Side-chain swaps in a nanobody designed against an HNH domain-containing protein

Target, an HNH domain-containing protein from Segatella copri (possibly a single domain of it): MGNSIKVNQKELISLWNKAKKVEGKPPAIWRKDIAGAWIRYDQYGKRTPYGWEVSYIRPLSKGGNRDFDNLQLLHWRNNKYKGEDYPVCRTCVSSDGNVNIEKIRIWQIE

Starting nanobody (VHH): QVQLVESGGGLVQAEGSLRLSCLVSGDIYGLAAMGWYRQAPGKQREFVARIGIYDRKKYADSVRGRFTISKDNSKKTLYLQMGSLQPEDTAVYYCRLNSEKPYWGQGTQVTVSS

Here is the predicted structure of the unmutated complex.
């Protein structure tokens, strides 16, 4: 199982709408992932500076299911860096103002 | 320094309600899942409820439908709203924050009388 998964359009829109909004930025275009990395809606599935992917919060290899509530969005580099780590994971991209930066963070998911 | 300070415990009659609070100090808030455990005299500490960084909630079967876990990030505070309390809910309730290791508060006593 890879880190990236495909979801239907309804699920994609629902996930996008749950991502962190940023004051002063159009929320249909710009969001931040849980680690604080900027992502842009039209860069879904692309490995670009603002590209993002969908993955499982709890990986299938560790007993996760395929239900919607086990889906997350992450900047593609954060998704790759997290890999299949759970329930503790690491991310590598955050932000400072309007710029994505390299910053390692450790997360206890749940 | 990570400190977890519980409050809101006390004596309440059966079928009553209480709201527990856990104030988190330090930089760790928001980086880890948080939850509530309880320990009655002579028993092992048992899971009550937890909330993850994606706001996914889990409850022990014995409290499902009666207790609600929540948090207020602006106040760095975790809550447990306890309703329909019964004598078997009597215990010391502990706040837990689980990062690279678990952090615990000192506990707050909840006593439910008939």
């Amino acid at each position: 199982m890879g880190n990236s998964i495909k979801v239907n359009q309804k699920e994609l829109i629902s996930l996008w709408n749950k991502a962190k909004k940023v004051e002063g930025k159009p929320p249909a275009i710009w969001r931040k992932d849980i680690a604080g990395a900027w992502i842009r809606y039209d860069q879904y599935g692309k490995r670009t500076p603002y590209g993002w992917e969908v993955s499982y919060i709890r990986p299938l290899s560790k007993g996760g299911n395929r239900d919607f509530d086990n889906l997350q969005l992450l900047h593609w580099r954060n998704n790759k860096y997290k890999g299949e780590d759970y329930p503790v994971c690491r991310t590598c991209v955050s932000s400072d103002g309007n710029v994505n930066i390299e910053k390692i963070r450790i997360w206890q998911i749940e | 320094q990570v400190q977890l300070v519980e409050s809101g415990g006390g004596l309440v009659q059966a079928e009553g309600s209480l709201r527990l609070s856990c104030l988190v100090s330090g930089d760790i808030y928001g980086l880890a899942a948080m939850g509530w455990y309880r320990q009655a005299p002579g028993k092992q500490r048992e899971f009550v409820a937890r909330i993850g960084i994606y706001d996914r909630k889990k409850y022990a079967d014995s409290v499902r439908g009666r207790f609600t876990i929540s948090k207020d990030n602006s106040k760095k505070t975790l809550y447990l709203q306890m309703g329909s309390l019964q004598p078997e809910d009597t215990a010391v309730y502990y706040c837990r924050l689980n990062s690279e290791k678990p952090y615990w508060g000192q506990g707050t006593q909840v006593t439910v009388s008939s």

The site on the target combines strand residues Q72, I106, W107 and Q108 with loop residues I34, I57, R58, D69, N70, Y86, I109 and E110. Numbering runs sequentially along each chain and follows no antibody scheme. All structures and binding outcomes described here are computed, not measured.

At the start, the nanobody's CDR1 residues L31, A32 and A33 lie along the target's W107, Q108 and E110. In CDR2, R50 rests against the target's E110, I53 against its W107 and I109, and Y54 and R56 reach toward its I57 and nearby residues. N98 in CDR3 touches the target's Q108. Each design below carries swaps in the nanobody and is compared with the working design, the best one up to that point, which is initially the starting sequence.

The first design, A33V + I53V, is much less likely to bind, by the model. Before the swaps, A33 forms a backbone hydrogen bond with the target's Q108 and touches its E110, while I53 forms one with the target's I109 and lies against W107 and I109. The variant yields no reliable pose, so neither valine can be singled out, and the starting sequence stays.

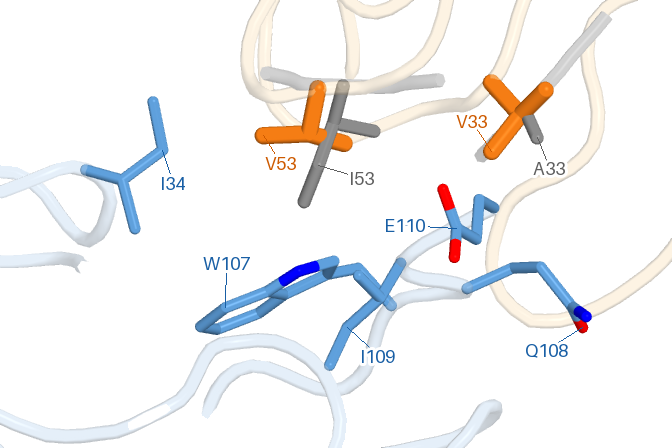
I53V and A33V near the target's W107, Q108, I109 and E110, with old side chains in gray, new ones in orange and target residues in blue. Here and below, any dashes link polar atoms that lie close in one sampled model; the description keeps to bonds found in a majority of the models.

With Y54T + N98T, predicted affinity decreases sharply. The Y54 ring in CDR2 contacts the target's I34, I57, Q72 and I109 and hydrogen-bonds to Q72, while N98 in CDR3 meets the target's Q108. The model cannot place the variant with confidence. Threonine may be too short to replace the ring, although the swap at 98 could also contribute.

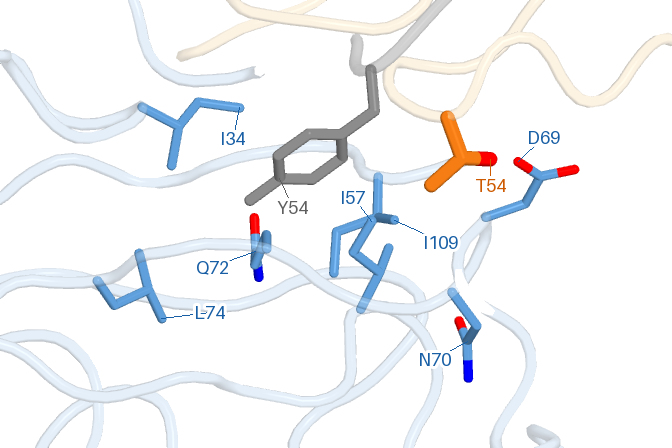
Y54T among the target's I34, I57, Q72 and I109.

G30S + G52R gives a far poorer predicted binder. Both glycines only graze the target, G30 in CDR1 at W107 and G52 in CDR2 at I109 and E110, and no dependable pose emerges without them. Glycine fits tight spaces and permits unusual backbone angles, either of which may matter here.

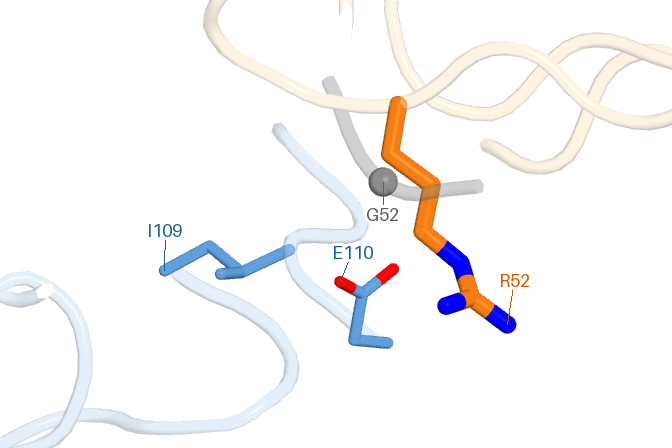
G52R beside the target's I109 and E110.

The predicted effect of S99L is positive. Serine at this CDR3 position hardly reaches the target's Q108, whereas leucine settles against the target's W107. The longer nonpolar side chain probably helps by covering part of the tryptophan ring. S99L enters the working design, in which L31 contacts the target's R105 and W107 and forms a backbone hydrogen bond with Q108.

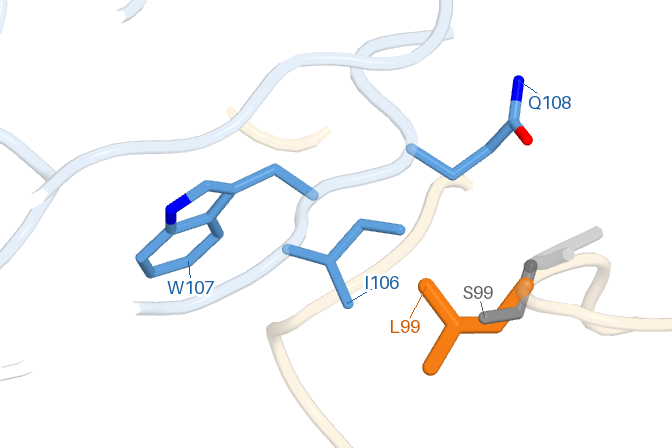
S99L with the target's I106, W107 and Q108.

The G30D + R50S design is predicted to bind much more weakly. D30 forms a salt bridge with the target's K20, but serine at 50 gives up the arginine's contact with the target's E110. The pose shifts, and the nanobody's L31 and A32 lose their hold on W107 and Q108. A new ion pair at the periphery apparently cannot make up for these losses, and both swaps are dropped.

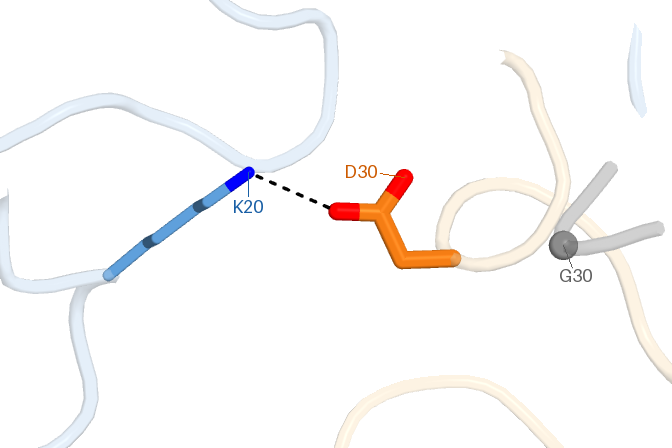
G30D and the target's K20.

For L31G + G52A, predicted affinity decreases. Glycine at 31 makes a backbone hydrogen bond to the target's W107 in place of the leucine's contacts, and A52 just brushes the target's I109. In the shifted pose the nanobody's Y29 and A32 reach W107, but its I53 loses both W107 and the backbone bond to I109. Either swap could be disturbing the alignment of the two backbones, and neither is kept.

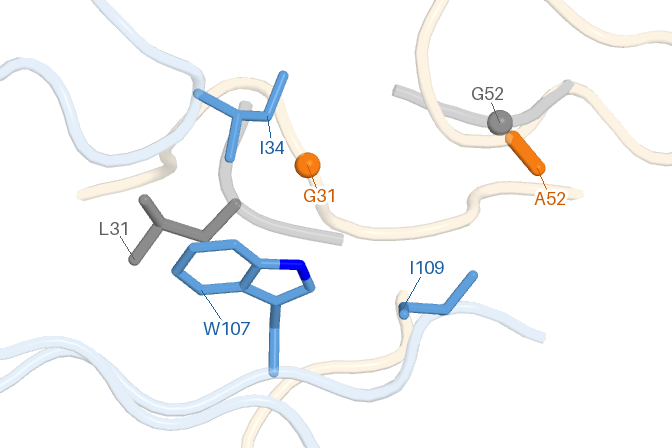
L31G and G52A near the target's I34, W107 and I109, with the old binder laid onto the new pose.

A33S alone makes the nanobody far less likely to bind, by the model. Alanine here pairs its backbone with the target's Q108 and rests against E110, while the serine variant has no trustworthy pose. One possible reason is that the hydroxyl becomes partly buried without a good hydrogen-bonding partner.

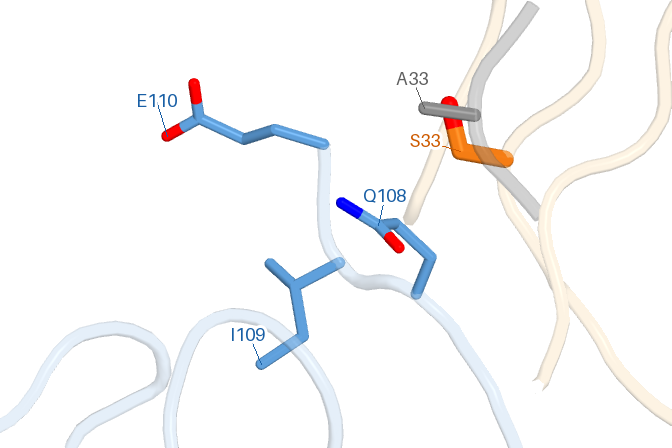
A33S beside the target's Q108, I109 and E110.

I53V + Y54H is a better predicted binder. V53 keeps the backbone bond to the target's I109 and the contacts with W107 and I109, and adds one with I34. H54 reproduces the tyrosine's contacts, including the hydrogen bond to the target's Q72, as suits another ring with polar atoms. The nanobody's R56 gains contact with the target's N70 but loses a hydrogen bond to the D69 backbone. These modest changes do not clearly explain the gain. Both swaps join the working design, and the tolerance of V53 casts suspicion on A33V in the first design.

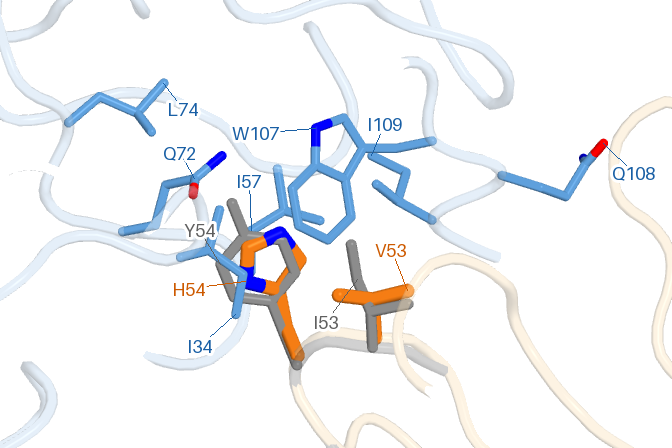
Y54H and I53V with the target's I34, I57, Q72, W107 and I109.

The predicted effect of A33L + R56K is strongly negative. L33 retains the alanine's interactions and adds packing against the target's Q108. In CDR2, R56 touches the target's I57, D69 and N70, hydrogen-bonds to N70 and forms a salt bridge with E110, whereas K56 merely touches E110. The pose moves, and the nanobody's L31 loses its contacts. Lysine keeps the charge but lacks arginine's broad guanidinium group, which makes it the likelier culprit. The pair is set aside.

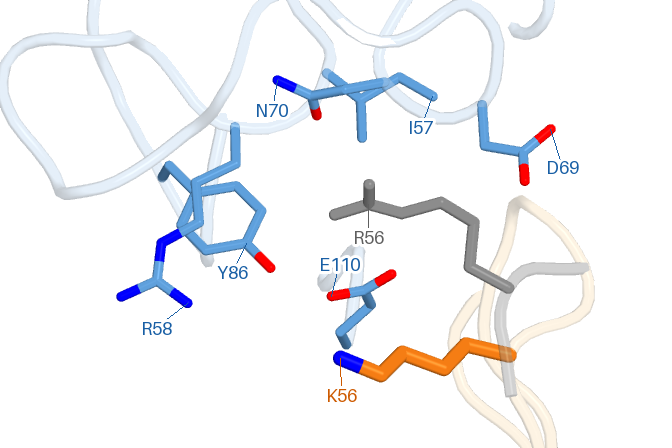
R56K among the target's I57, D69, N70 and E110.

G52V by itself is predicted to bind far more weakly. The glycine makes only glancing contact with the target's I109 and E110, and the valine variant cannot be placed reliably. Position 52 directly precedes the nanobody residue that bonds to the I109 backbone, so a side chain here may crowd that pairing or distort CDR2.

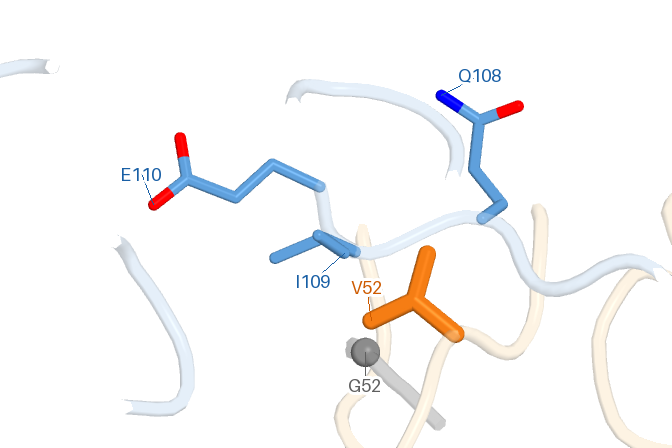
G52V next to the target's Q108, I109 and E110.

With L31F + L99F, predicted affinity is essentially unchanged. F31 makes the same contacts as leucine with the target's R105, W107 and Q108. F99 rests on the target's I106 instead of W107, and the nanobody's V53 loses touch with I34. The two positions seem to accommodate aromatic rings together without net benefit, so the working design keeps its leucines.

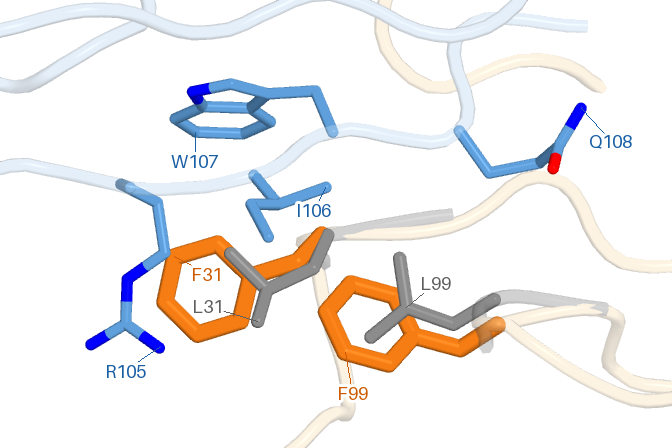
L31F and L99F along the target's R105, I106, W107 and Q108.

G30W + A32R is a much poorer predicted binder. W30 only skims the target's I34, A35 and G36, and R32 lies against the target's W107, whereas the alanine touches Q108. Between them, the nanobody's L31 loses its backbone bond to Q108 and its contact with R105. The added bulk may push CDR1 out of line with the target strand.

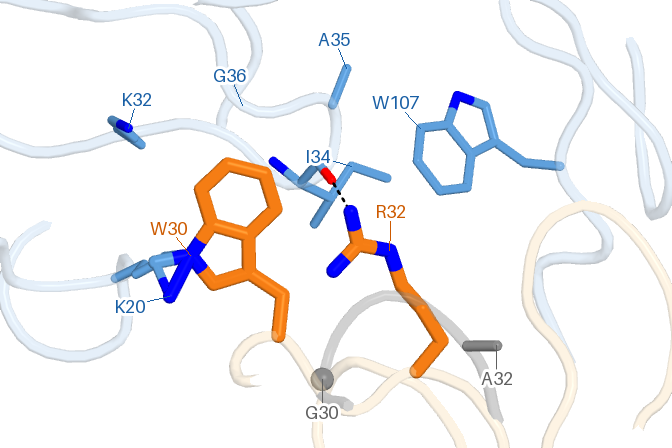
A32R and G30W near the target's I34, A35, G36 and W107, with the old binder laid onto the new pose.

The model rates L31V + R50H as much less likely to bind. L31 covers the target's R105 and W107, and R50 lies against its E110, but the variant gives no credible pose to compare. Valine has less reach than leucine, and histidine is shorter than arginine and mostly uncharged. Either loss could be responsible.

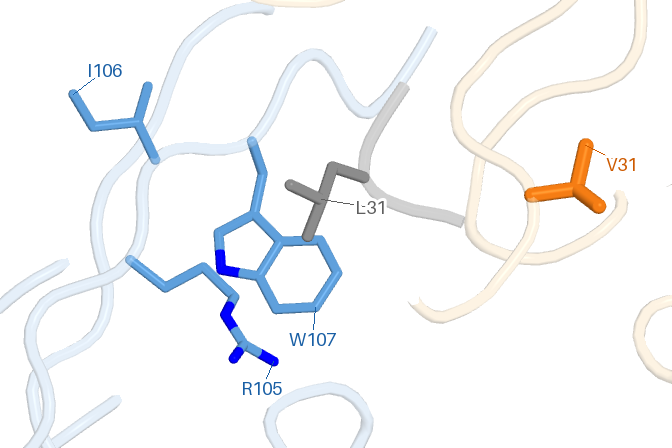
L31V near the target's R105, I106 and W107, with the variant laid onto the earlier design's pose.

Predicted affinity decreases steeply with R56Q. Glutamine hydrogen-bonds to the target's E110, but the salt bridge and the contacts with the target's I57, D69 and N70 disappear, and the nanobody's R50 also leaves E110. Taken with the lysine design, this suggests that the acidic patch favors arginine's combination of charge, length and hydrogen-bond donors.

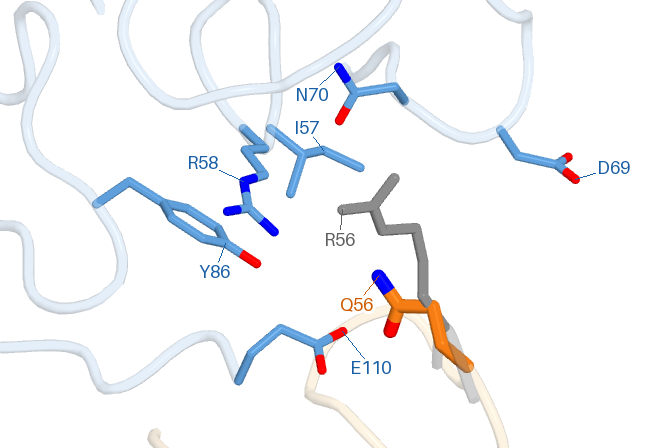
R56Q among the target's I57, D69, N70 and E110.

A32S + V53F has a large negative predicted effect. In the working design, A32 touches the target's Q108 and V53 nestles among its I34, W107 and I109. No convincing pose is found after the swaps. Phenylalanine may be too large for a space that takes valine or isoleucine, though the serine is not tested separately.

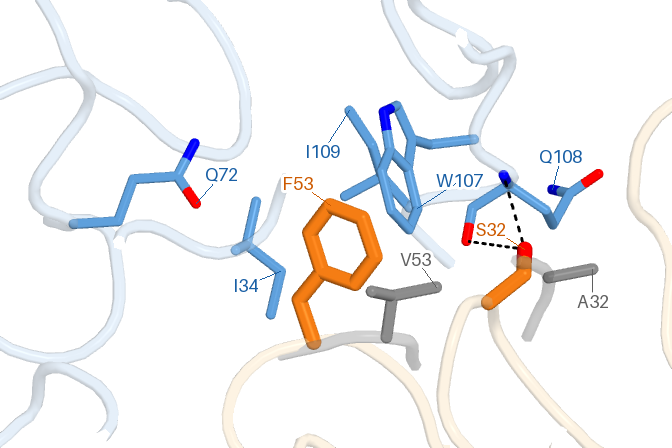
V53F and A32S with the target's I34, W107, Q108 and I109.

The single swap A32I is predicted to bind much more weakly. Like arginine before it, isoleucine contacts the target's W107 instead of Q108, and the nanobody's L31 again loses R105 and its backbone bond to Q108. New contacts made by the nanobody's Y29, A33 and N98 do not compensate. The recurring pattern suggests that bulk at 32 displaces CDR1.

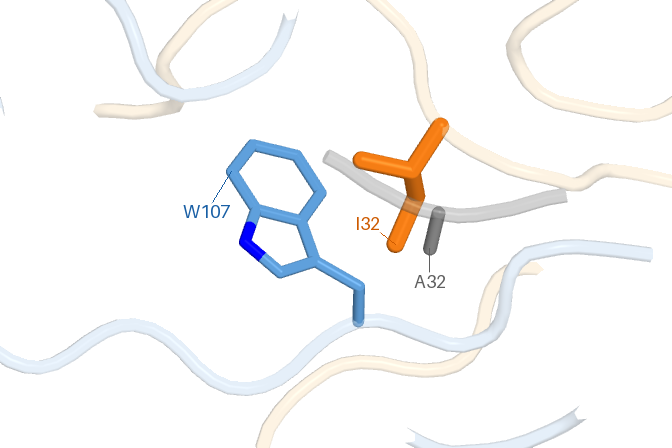
A32I against the target's W107, with the old binder laid onto the new pose.

G52Y yields a far poorer predicted binder. The tyrosine lies against the target's E110, but the nanobody's A33 and R50 lose their contacts with that residue, and A33 loses its backbone bond to the target's Q108. The ring appears to intrude on the existing interface, despite new salt bridges from the nanobody's D27 to the target's K103 and R105.

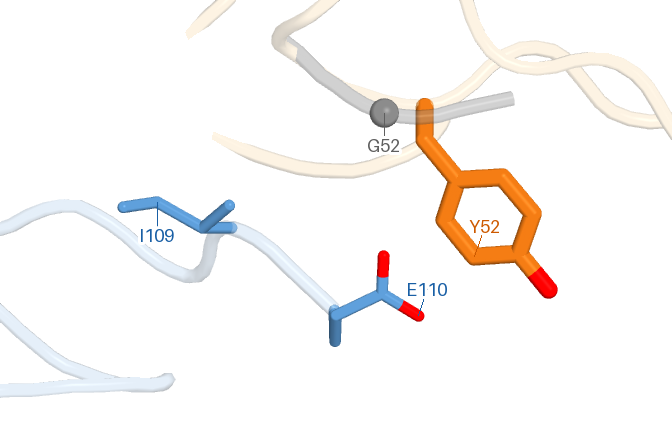
G52Y beside the target's I109 and E110.

With G30Y, binding is much less likely, by the model. The glycine scarcely meets the target's W107, and the variant has no well-defined pose, so contacts offer little explanation. CDR1 may depend on glycine here for its shape or its close approach to the target.

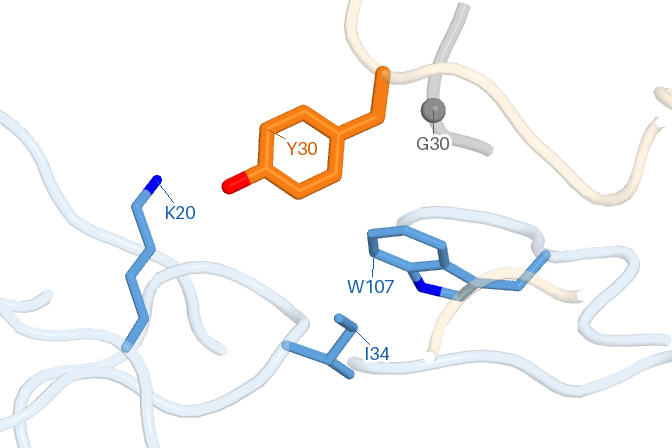
G30Y near the target's K20, I34 and W107, with the variant laid onto the earlier design's pose.

For L31I + A33L, predicted affinity increases. I31 gives up the target's R105 but keeps W107 and the backbone bond to Q108. L33 keeps its own backbone bond and lies against both Q108 and E110. The nanobody's R56 gains a salt bridge and a backbone hydrogen bond with the target's D69, and N98 hydrogen-bonds to Q108, while R50 leaves E110 and R56 packs less on N70. Fuller packing and the added polar bonds plausibly explain the gain, which cannot be assigned to either swap alone. The result also supports R56K as the main liability in the earlier design containing L33. Both swaps are carried forward.

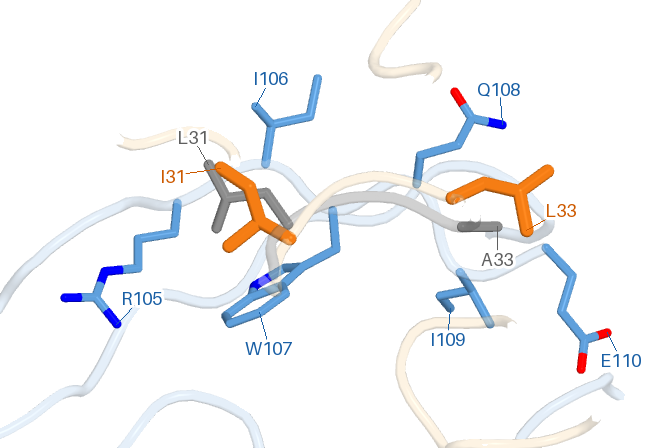
L31I and A33L along the target's R105, W107, Q108 and E110.

The best design overall thus carries L31I + A33L + I53V + Y54H + S99L. It is predicted to bind much more tightly than the starting nanobody, and its interface is modelled with confidence.

Final nanobody: QVQLVESGGGLVQAEGSLRLSCLVSGDIYGIALMGWYRQAPGKQREFVARIGVHDRKKYADSVRGRFTISKDNSKKTLYLQMGSLQPEDTAVYYCRLNLEKPYWGQGTQVTVSS

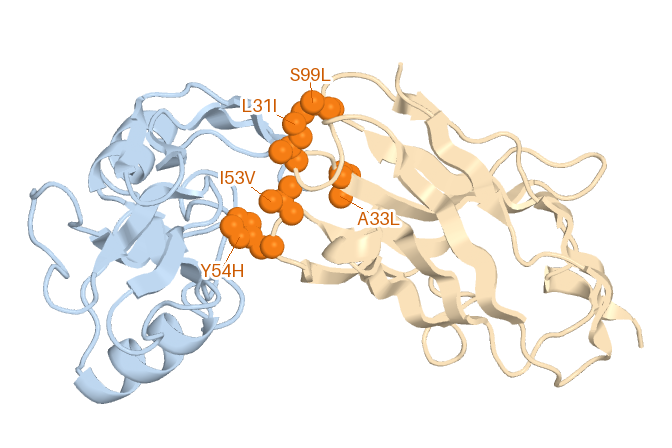
The whole final complex, with the target in pale blue, the nanobody in pale orange and side chains that differ from the start as orange spheres.

The predictions favor a binder that pairs its backbone with the target's C-terminal stretch, through positions 31 and 33 to Q108 and position 53 to I109, and covers that stretch with nonpolar side chains. Isoleucine, leucine or phenylalanine serves at 31, leucine or alanine at 33, and valine or isoleucine at 53. In CDR3, leucine at 99 covers the target's I106, W107 and Q108 in the final model, supported by N98, which hydrogen-bonds to Q108, and E100, which touches I106 and makes a backbone hydrogen bond to Q108. Position 54 favors a ring, histidine or tyrosine, that lies against the target's I34 and I57 and hydrogen-bonds to Q72. Position 56 favors arginine, which engages the target's D69, N70 and E110 together.

The predictions disfavor replacing the glycines at 30 and 52, adding bulk at 32, placing serine at 33 and substituting R56. Designs with valine at 31 or 33, threonine at 54 or 98, phenylalanine at 53 or a replacement for R50 also fare poorly, though each includes a second swap. Throughout, the model gives little reward for peripheral salt bridges gained at the expense of the backbone pairing with the target's Q108 and I109.